The target is an ArsR/SmtB family metalloregulator, a transcription factor from Vibrio.

Target sequence: MQDIFEALSDPHRRKILDMLKHGELCSSDIASQLDITPASVTHHLNKLRSANLIIKTRKGRNIYYTVHTSLMEDVLTYMYSLIDTKGLK

Starting nanobody, numbered sequentially along the chain: EVQLAESGGGLVEPGGSLRLSCAASGRSISGDLLGWGRQAPGKQRELVATIDILDTTEYVDSVKGRFTISRDNAKNTVYLQMNSLKPEDTAVYYCNAKWFSLDTGLQESWGQGTQVTVSS

Co-folded model of the target and the binder:
């Protein structure tokens, strides 16, 4: 969980996730829409992957990124558990 | 869709112990809010123990110190260790899972139940 919140703290990484909500993108598509260097894009993608927020998939010669849907469901379940006080109490 | 199958119930003397198991199939429970509920004759079903994705556990006061919830994500299984059992613990025990689906929102599933009877 701490790694997820640290990954989400950067506005470029949040913008990357926003771009990916519409479907998979390759790193060049992502870089074309951000006003930062390609090396910085790669760094952000690696941070998002290390936190399991995105999945890297090879399709032929190209590498694509997508949002990790099942991890997002787990995060939502955890957030629900924090505010649901009626289960045991 | 998840299928929850409880086992380990039975007849036990006061002061005895039982270990309940709940095997899940159809989906991974590793990210779920898991629990055990019980329903005594003539009463409403109540949750007695929960465990979340961070393994934080909570218990109702009547079972604190006597019951322990745990899970094994590799076996997709949740457990309830019940010690120092009392006649008041007599109930059908149900496994519970709650999770969010992006398509359908908050989901909940209960198992079929396993009978625990504490009697001399």

Every structure and binding outcome here is predicted by computation, and none has been measured.

## Mutant 1: T50F/D52T

What happens when the binder's CDR2 takes T50F/D52T?

Result: The modelled interaction gets weaker. Thr50 had rested against target Leu88, and Asp52 had grazed target Tyr78 and Ser81, but the mutant has no reliable placement. Phenylalanine may be too bulky, though either change could be responsible.

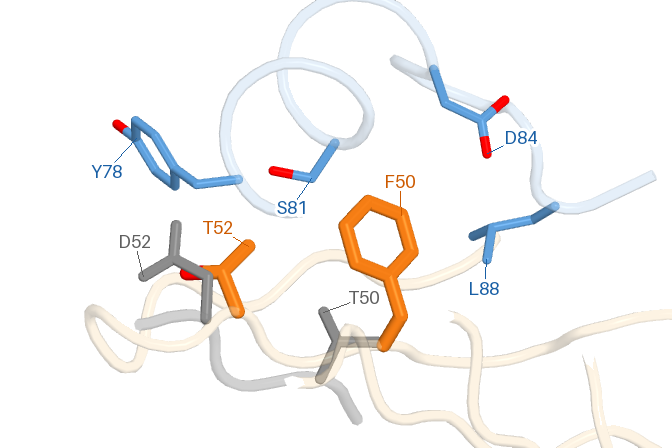
T50F/D52T near target Tyr78, Ser81, Asp84 and Leu88, with old side chains gray, new ones orange and target residues blue. In every panel, a dashed line is a polar contact in that particular model; a bond that most other predictions lack is treated as absent in the text.

## Mutant 2: S101E

How does S101E, in the binder's CDR3, affect the prediction?

Result: Predicted binding is about the same. Serine and glutamate both only brush target Glu73, perhaps too lightly for the like charges to matter. The starting sequence remains the working design.

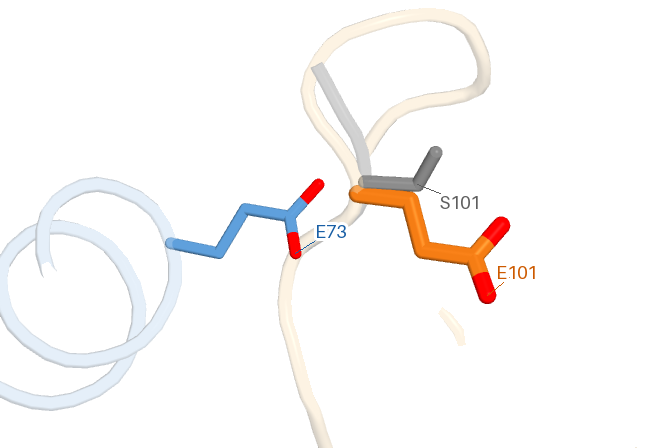
S101E beside target Glu73.

## Mutant 3: F100Y

What comes of adding a hydroxyl in CDR3 with F100Y?

Result: The modelled interaction holds steady. Like Phe100, the tyrosine packs against target Leu76 and makes a backbone hydrogen bond with target Thr77. It loses contact with target Tyr80, at no evident cost, and is not adopted.

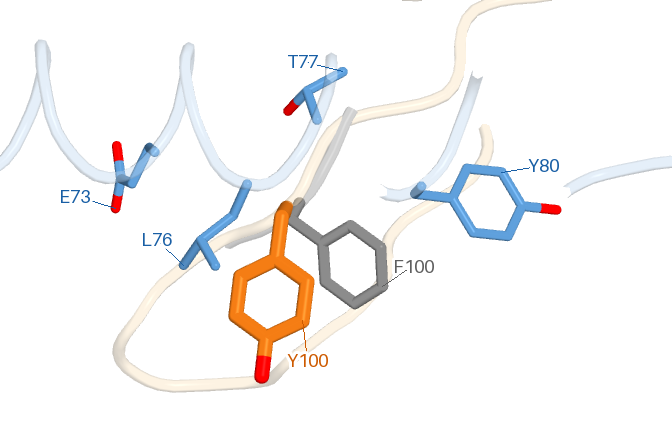
F100Y with target Glu73, Leu76, Thr77 and Tyr80.

## Mutant 4: G31I

What does G31I do in the binder's CDR1?

Result: It is expected to hurt. Gly31 lay at the fringe of target Asp74 and Thr77, and with isoleucine the complex cannot be modelled with confidence. A branched side chain may not fit, or the loop may need glycine's flexibility.

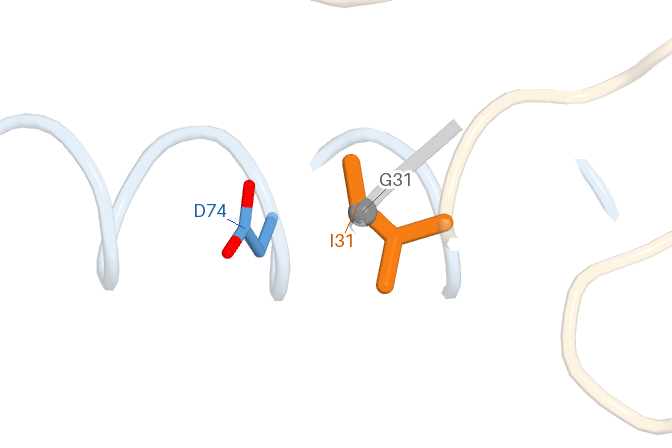
G31I near target Asp74.

## Mutant 5: I53M

How does the binder fare with I53M in CDR2?

Result: There is no clear predicted gain or loss. Ile53 packed against target Tyr78, while the longer methionine also reaches target Met1 and Asp74. Either hydrophobic side chain seems adequate, and isoleucine stays.

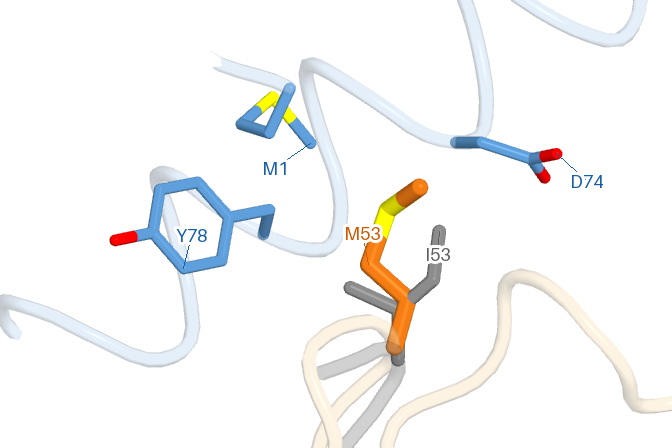
I53M among target Met1, Asp74 and Tyr78.

## Mutant 6: W99R

What follows from W99R, which trades a CDR3 aromatic ring for a positive charge?

Result: The change is predicted to boost binding. Trp99 only skimmed target Thr77. Arg99 forms salt bridges with target Glu73 and Asp74, lies against Glu73 and hydrogen-bonds to the target backbone at Ser70. Its long, cationic side chain appears well matched to this acidic stretch of helix. This mutant becomes the working design.

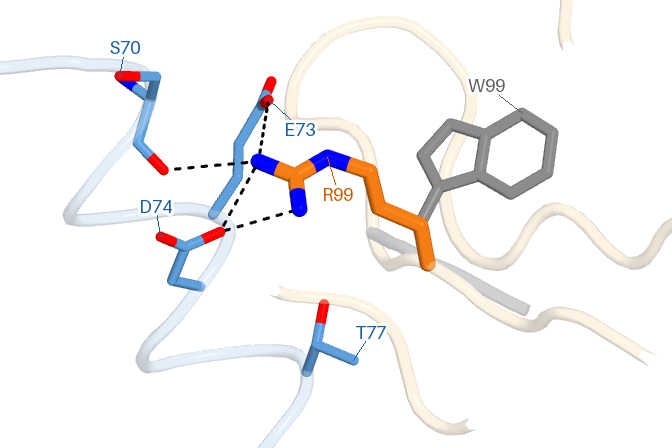
W99R with target Ser70, Glu73, Asp74 and Thr77.

## Mutant 7: D52G

What is the effect of removing a CDR2 side chain with D52G?

Result: The predicted loss is large. In the working design Asp52 leans on target Tyr78, whereas the glycine mutant finds no dependable pose. Glycine removes that contact and may also loosen the loop. Asp52 is kept.

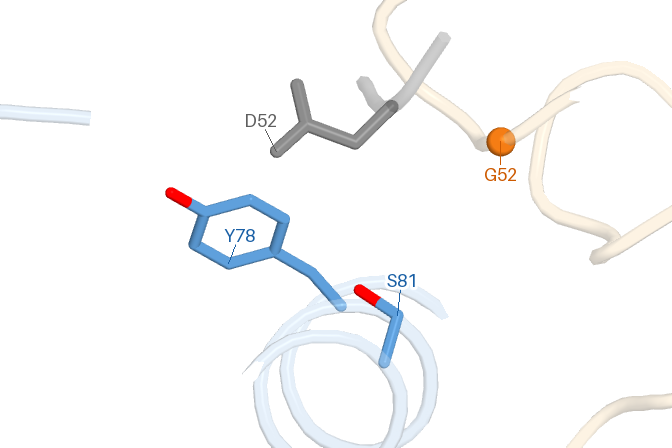
D52G near target Tyr78 and Ser81.

## Mutant 8: L102R

How does L102R, further along CDR3, compare with the working design?

Result: The modelled interaction gets stronger. Leu102 packed against target Thr69 and Glu73. Arg102 gives up the Glu73 packing but keeps the backbone hydrogen bond to it, and both touches and hydrogen-bonds to Thr69. A long, polar side chain plausibly suits this polar surface better. L102R joins W99R in the working design.

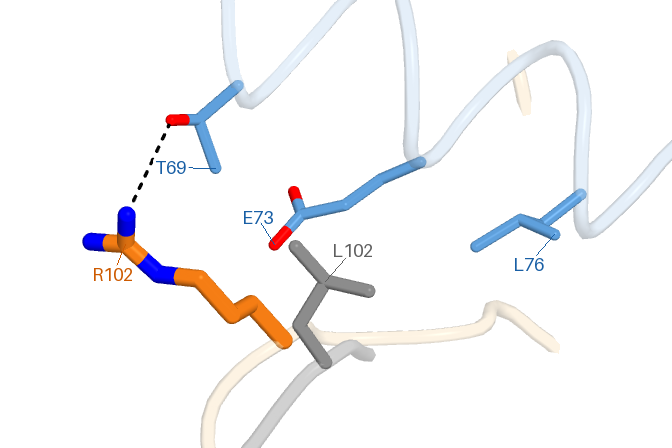
L102R with target Thr69, Glu73 and Leu76.

## Mutant 9: I53N/R99E

What happens with I53N/R99E, spanning CDR2 and CDR3?

Result: The pair is predicted to diminish binding sharply, and no trustworthy pose emerges. Ile53 had been nestled against target Met1, Asp74 and Tyr78, while Arg99 paired with target Glu73 and Asp74. Glutamate would probably repel those acids, but this mutant alone cannot separate the two changes.

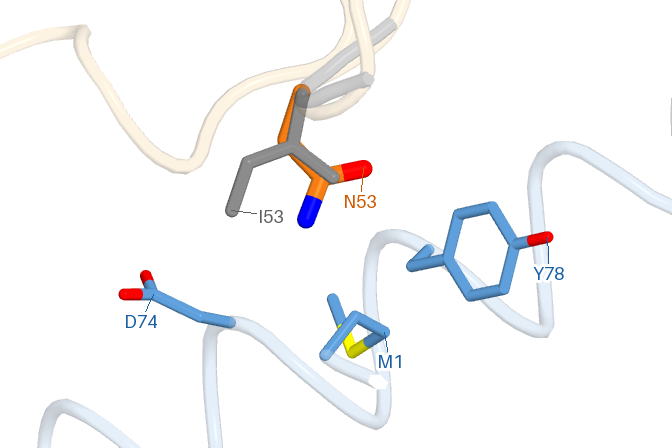
I53N near target Met1, Asp74 and Tyr78, with the mutant laid onto the earlier design's pose.

## Mutant 10: G31Y/T50I

Where does G31Y/T50I, in CDR1 and CDR2, leave the binder?

Result: The modelled interaction gets much weaker, and the binder's position becomes uncertain. Gly31 had bordered target Asp74 and Thr77, and Thr50 had met target Leu88. As with G31I, crowding at position 31 is plausible, although T50I may contribute.

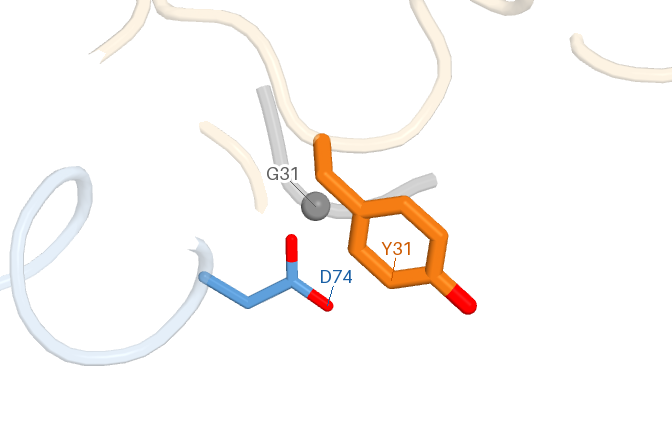
G31Y near target Asp74.

## Mutant 11: D32N/R102N

What do the asparagines of D32N/R102N bring to CDR1 and CDR3?

Result: They bring a predicted loss. Binder residue 32 just grazes target Thr77 either way. Asn102 retains the packing on target Thr69 and the backbone bond with target Glu73, but lacks arginine's hydrogen bond to Thr69. Its shorter reach may be the cause, though D32N also removes a charge.

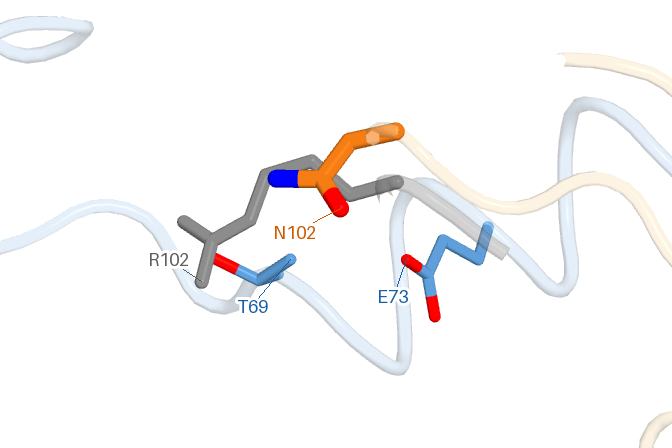
R102N beside target Thr69 and Glu73.

## Mutant 12: I53A

How does shortening a CDR2 side chain with I53A play out?

Result: Binding is expected to suffer. Ala53 makes no lasting contact, where isoleucine reached target Met1, Asp74 and Tyr78. The binder's Arg99 also loses its hydrogen bond to target Ser70 and its packing on target Glu73, suggesting that bulk at 53 helps seat CDR3.

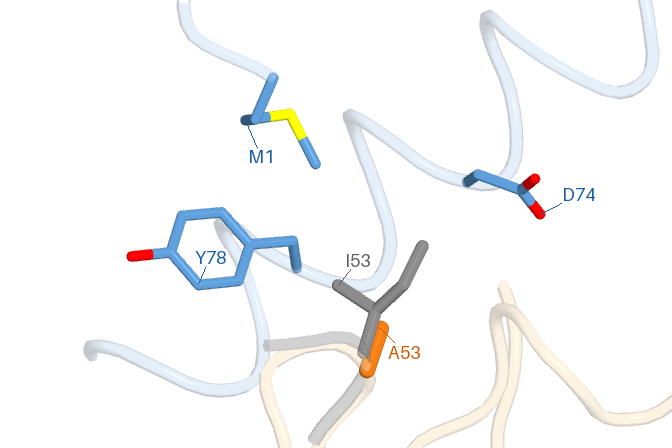
I53A with target Met1, Asp74 and Tyr78.

## Mutant 13: E58N

Does E58N, which removes a CDR2 charge, shift the prediction?

Result: Predicted binding stays roughly level. Asn58 packs against target Leu88, which Glu58 scarcely reached, but closer contact with this loop brings no clear benefit. The change is set aside.

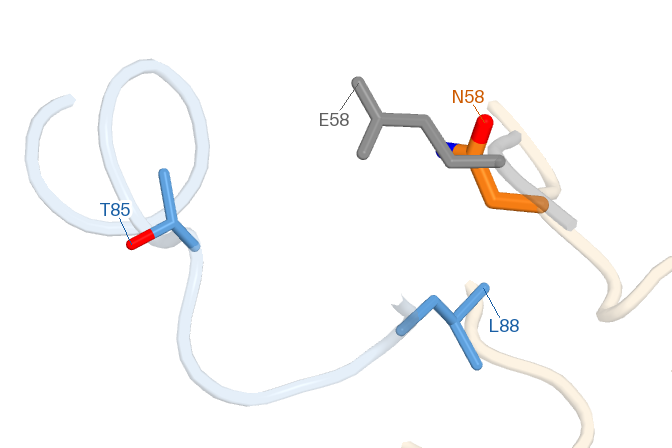
E58N near target Thr85 and Leu88.

## Mutant 14: D55G

What about D55G, also in CDR2?

Result: This change is expected to hurt. Neither Asp55 nor Gly55 consistently touches the target, so direct contacts offer no explanation. The binder's Leu33 does lose its packing on target Tyr80, hinting at an indirect effect on loop shape.

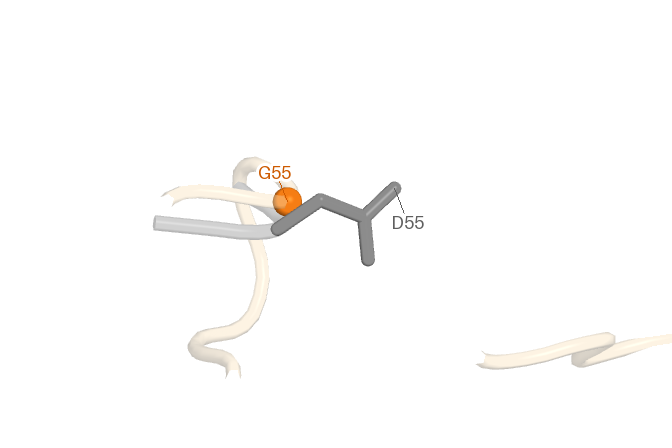
D55G, with no target residue close enough to be drawn.

## Mutant 15: L33Y/R99S

How does the binder respond to L33Y/R99S in CDR1 and CDR3?

Result: The modelled interaction gets weaker. Tyr33 keeps leucine's contacts with target Tyr80 and Ser81, and adds packing and a hydrogen bond with target Asp84. Ser99, however, merely brushes target Thr77, and the binder's Arg102 loses its hydrogen bond to target Thr69. Losing Arg99's salt bridges probably outweighs anything tyrosine offers.

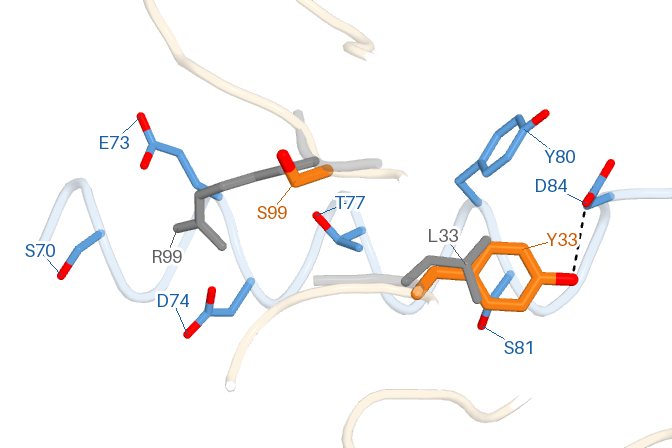
L33Y/R99S with target Ser70, Glu73, Asp74, Thr77, Tyr80, Ser81 and Asp84.

## Mutant 16: L33S/F100R

What is the outcome of L33S/F100R in the same two loops?

Result: A large loss is predicted, with no credible pose. Leu33 had covered target Tyr80 and Ser81, and Phe100 had covered target Leu76 and Tyr80. Polar replacements may leave this largely hydrophobic patch poorly matched, but the share of each is unknown.

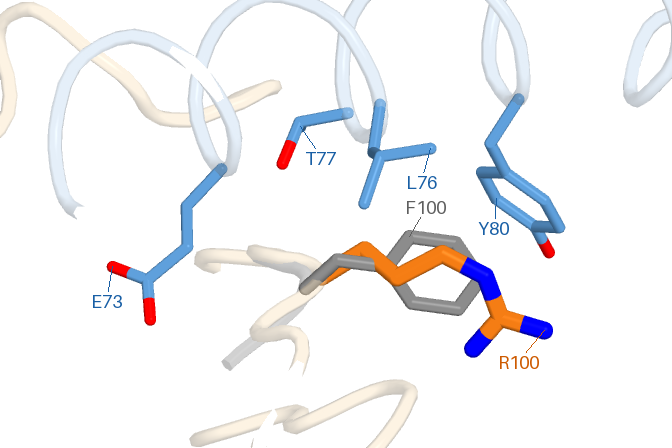
F100R near target Glu73, Leu76, Thr77 and Tyr80, with the mutant laid onto the earlier design's pose.

## Mutant 17: I53N

What does I53N do on its own?

Result: It is predicted to diminish binding. Asn53 hydrogen-bonds to the backbone of target Asp74 and still meets target Tyr78, but loses target Met1. The binder's Glu58 settles against target Leu88, while Arg99 loses the same contacts as in I53A. Hydrophobic bulk seems more useful here than a hydrogen bond. The drop is smaller than for I53N/R99E, so R99E likely added harm there.

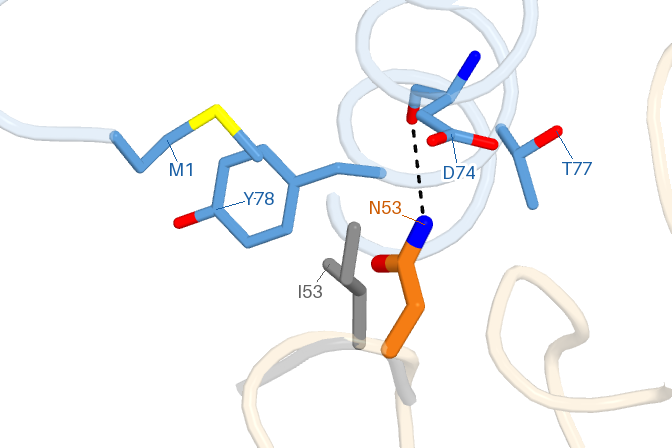
I53N with target Met1, Asp74, Thr77 and Tyr78.

## Mutant 18: S101Y

What happens when S101Y puts an aromatic ring into CDR3?

Result: It is expected to help. Tyr101 only grazes target Glu73, as serine did, so its own contacts do not explain the outcome. The binder's Asp52 now packs against target Tyr78, and Phe100 trades packing on target Tyr80 for Thr77. The ring may subtly reseat the binder. S101Y enters the working design.

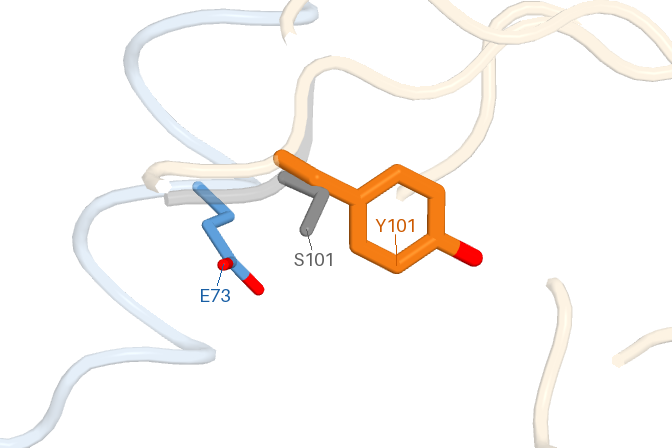
S101Y beside target Glu73.

## Mutant 19: E58Q/F100I

How does E58Q/F100I, in CDR2 and CDR3, compare?

Result: The pair gives a predicted gain. Gln58, like glutamate, hardly reaches target Leu88. Ile100 keeps phenylalanine's contacts with target Leu76 and Thr77, including the backbone hydrogen bond, and regains target Tyr80. The binder's Tyr101 now packs against target Glu73. Isoleucine may fit the helix more snugly, but neither change was tested alone. Both are carried forward.

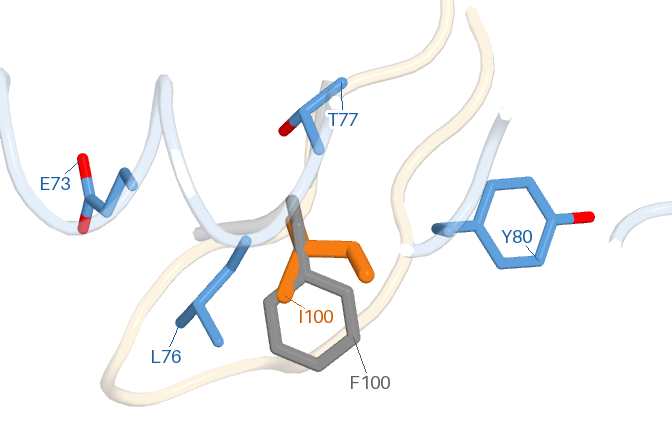
F100I with target Glu73, Leu76, Thr77 and Tyr80.

## The final design

The best design overall carries E58Q/W99R/F100I/S101Y/L102R. It is predicted to bind far better than the start, with moderate confidence in the modelled interface.

Final sequence: EVQLAESGGGLVEPGGSLRLSCAASGRSISGDLLGWGRQAPGKQRELVATIDILDTTQYVDSVKGRFTISRDNAKNTVYLQMNSLKPEDTAVYYCNAKRIYRDTGLQESWGQGTQVTVSS

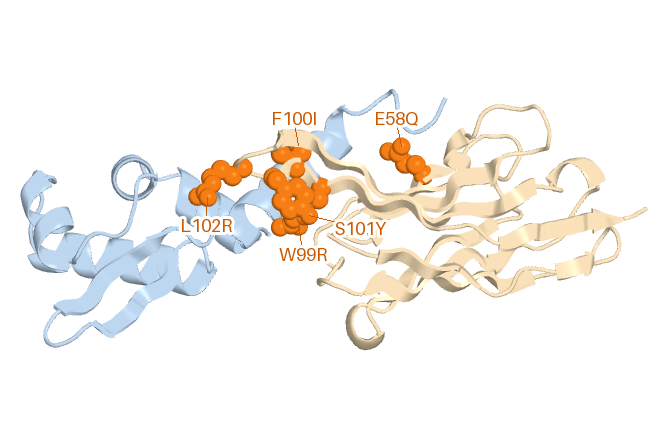
The whole final complex, with the target pale blue, the binder pale orange and side chains that differ from the start as orange spheres.

## What the predictions favor

The predictions favor a binder that meets the target's helical surface from Thr69 to Ser81 with positive charge at the acidic end and hydrophobic packing further along. Binder position 99 does best as arginine, bridging target Glu73 and Asp74, while binder Lys98 pairs with target Asp84 in an adjoining loop. Arginine is also favored at 102, beside target Thr69, although that hydrogen bond is absent from the final model. Tyrosine is preferred at 101, perhaps for indirect reasons.

Binder position 100 suits a hydrophobic side chain against target Leu76, Thr77 and Tyr80, with Leu33 and Leu106 also covering Tyr80. Position 53 calls for isoleucine or methionine against target Tyr78 and Met1, flanked by the binder's Asp52 and Leu54. Binder Leu47 and Thr50 meet target Gly87 and Leu88.

The predictions argue against bulk at binder position 31, glycine at 52 or 55, and small or polar side chains at 53. Acidic or short residues at 99, replacements for Thr50, and polar residues at 33 and 100 together also look unfavorable, though that evidence comes only from double mutants.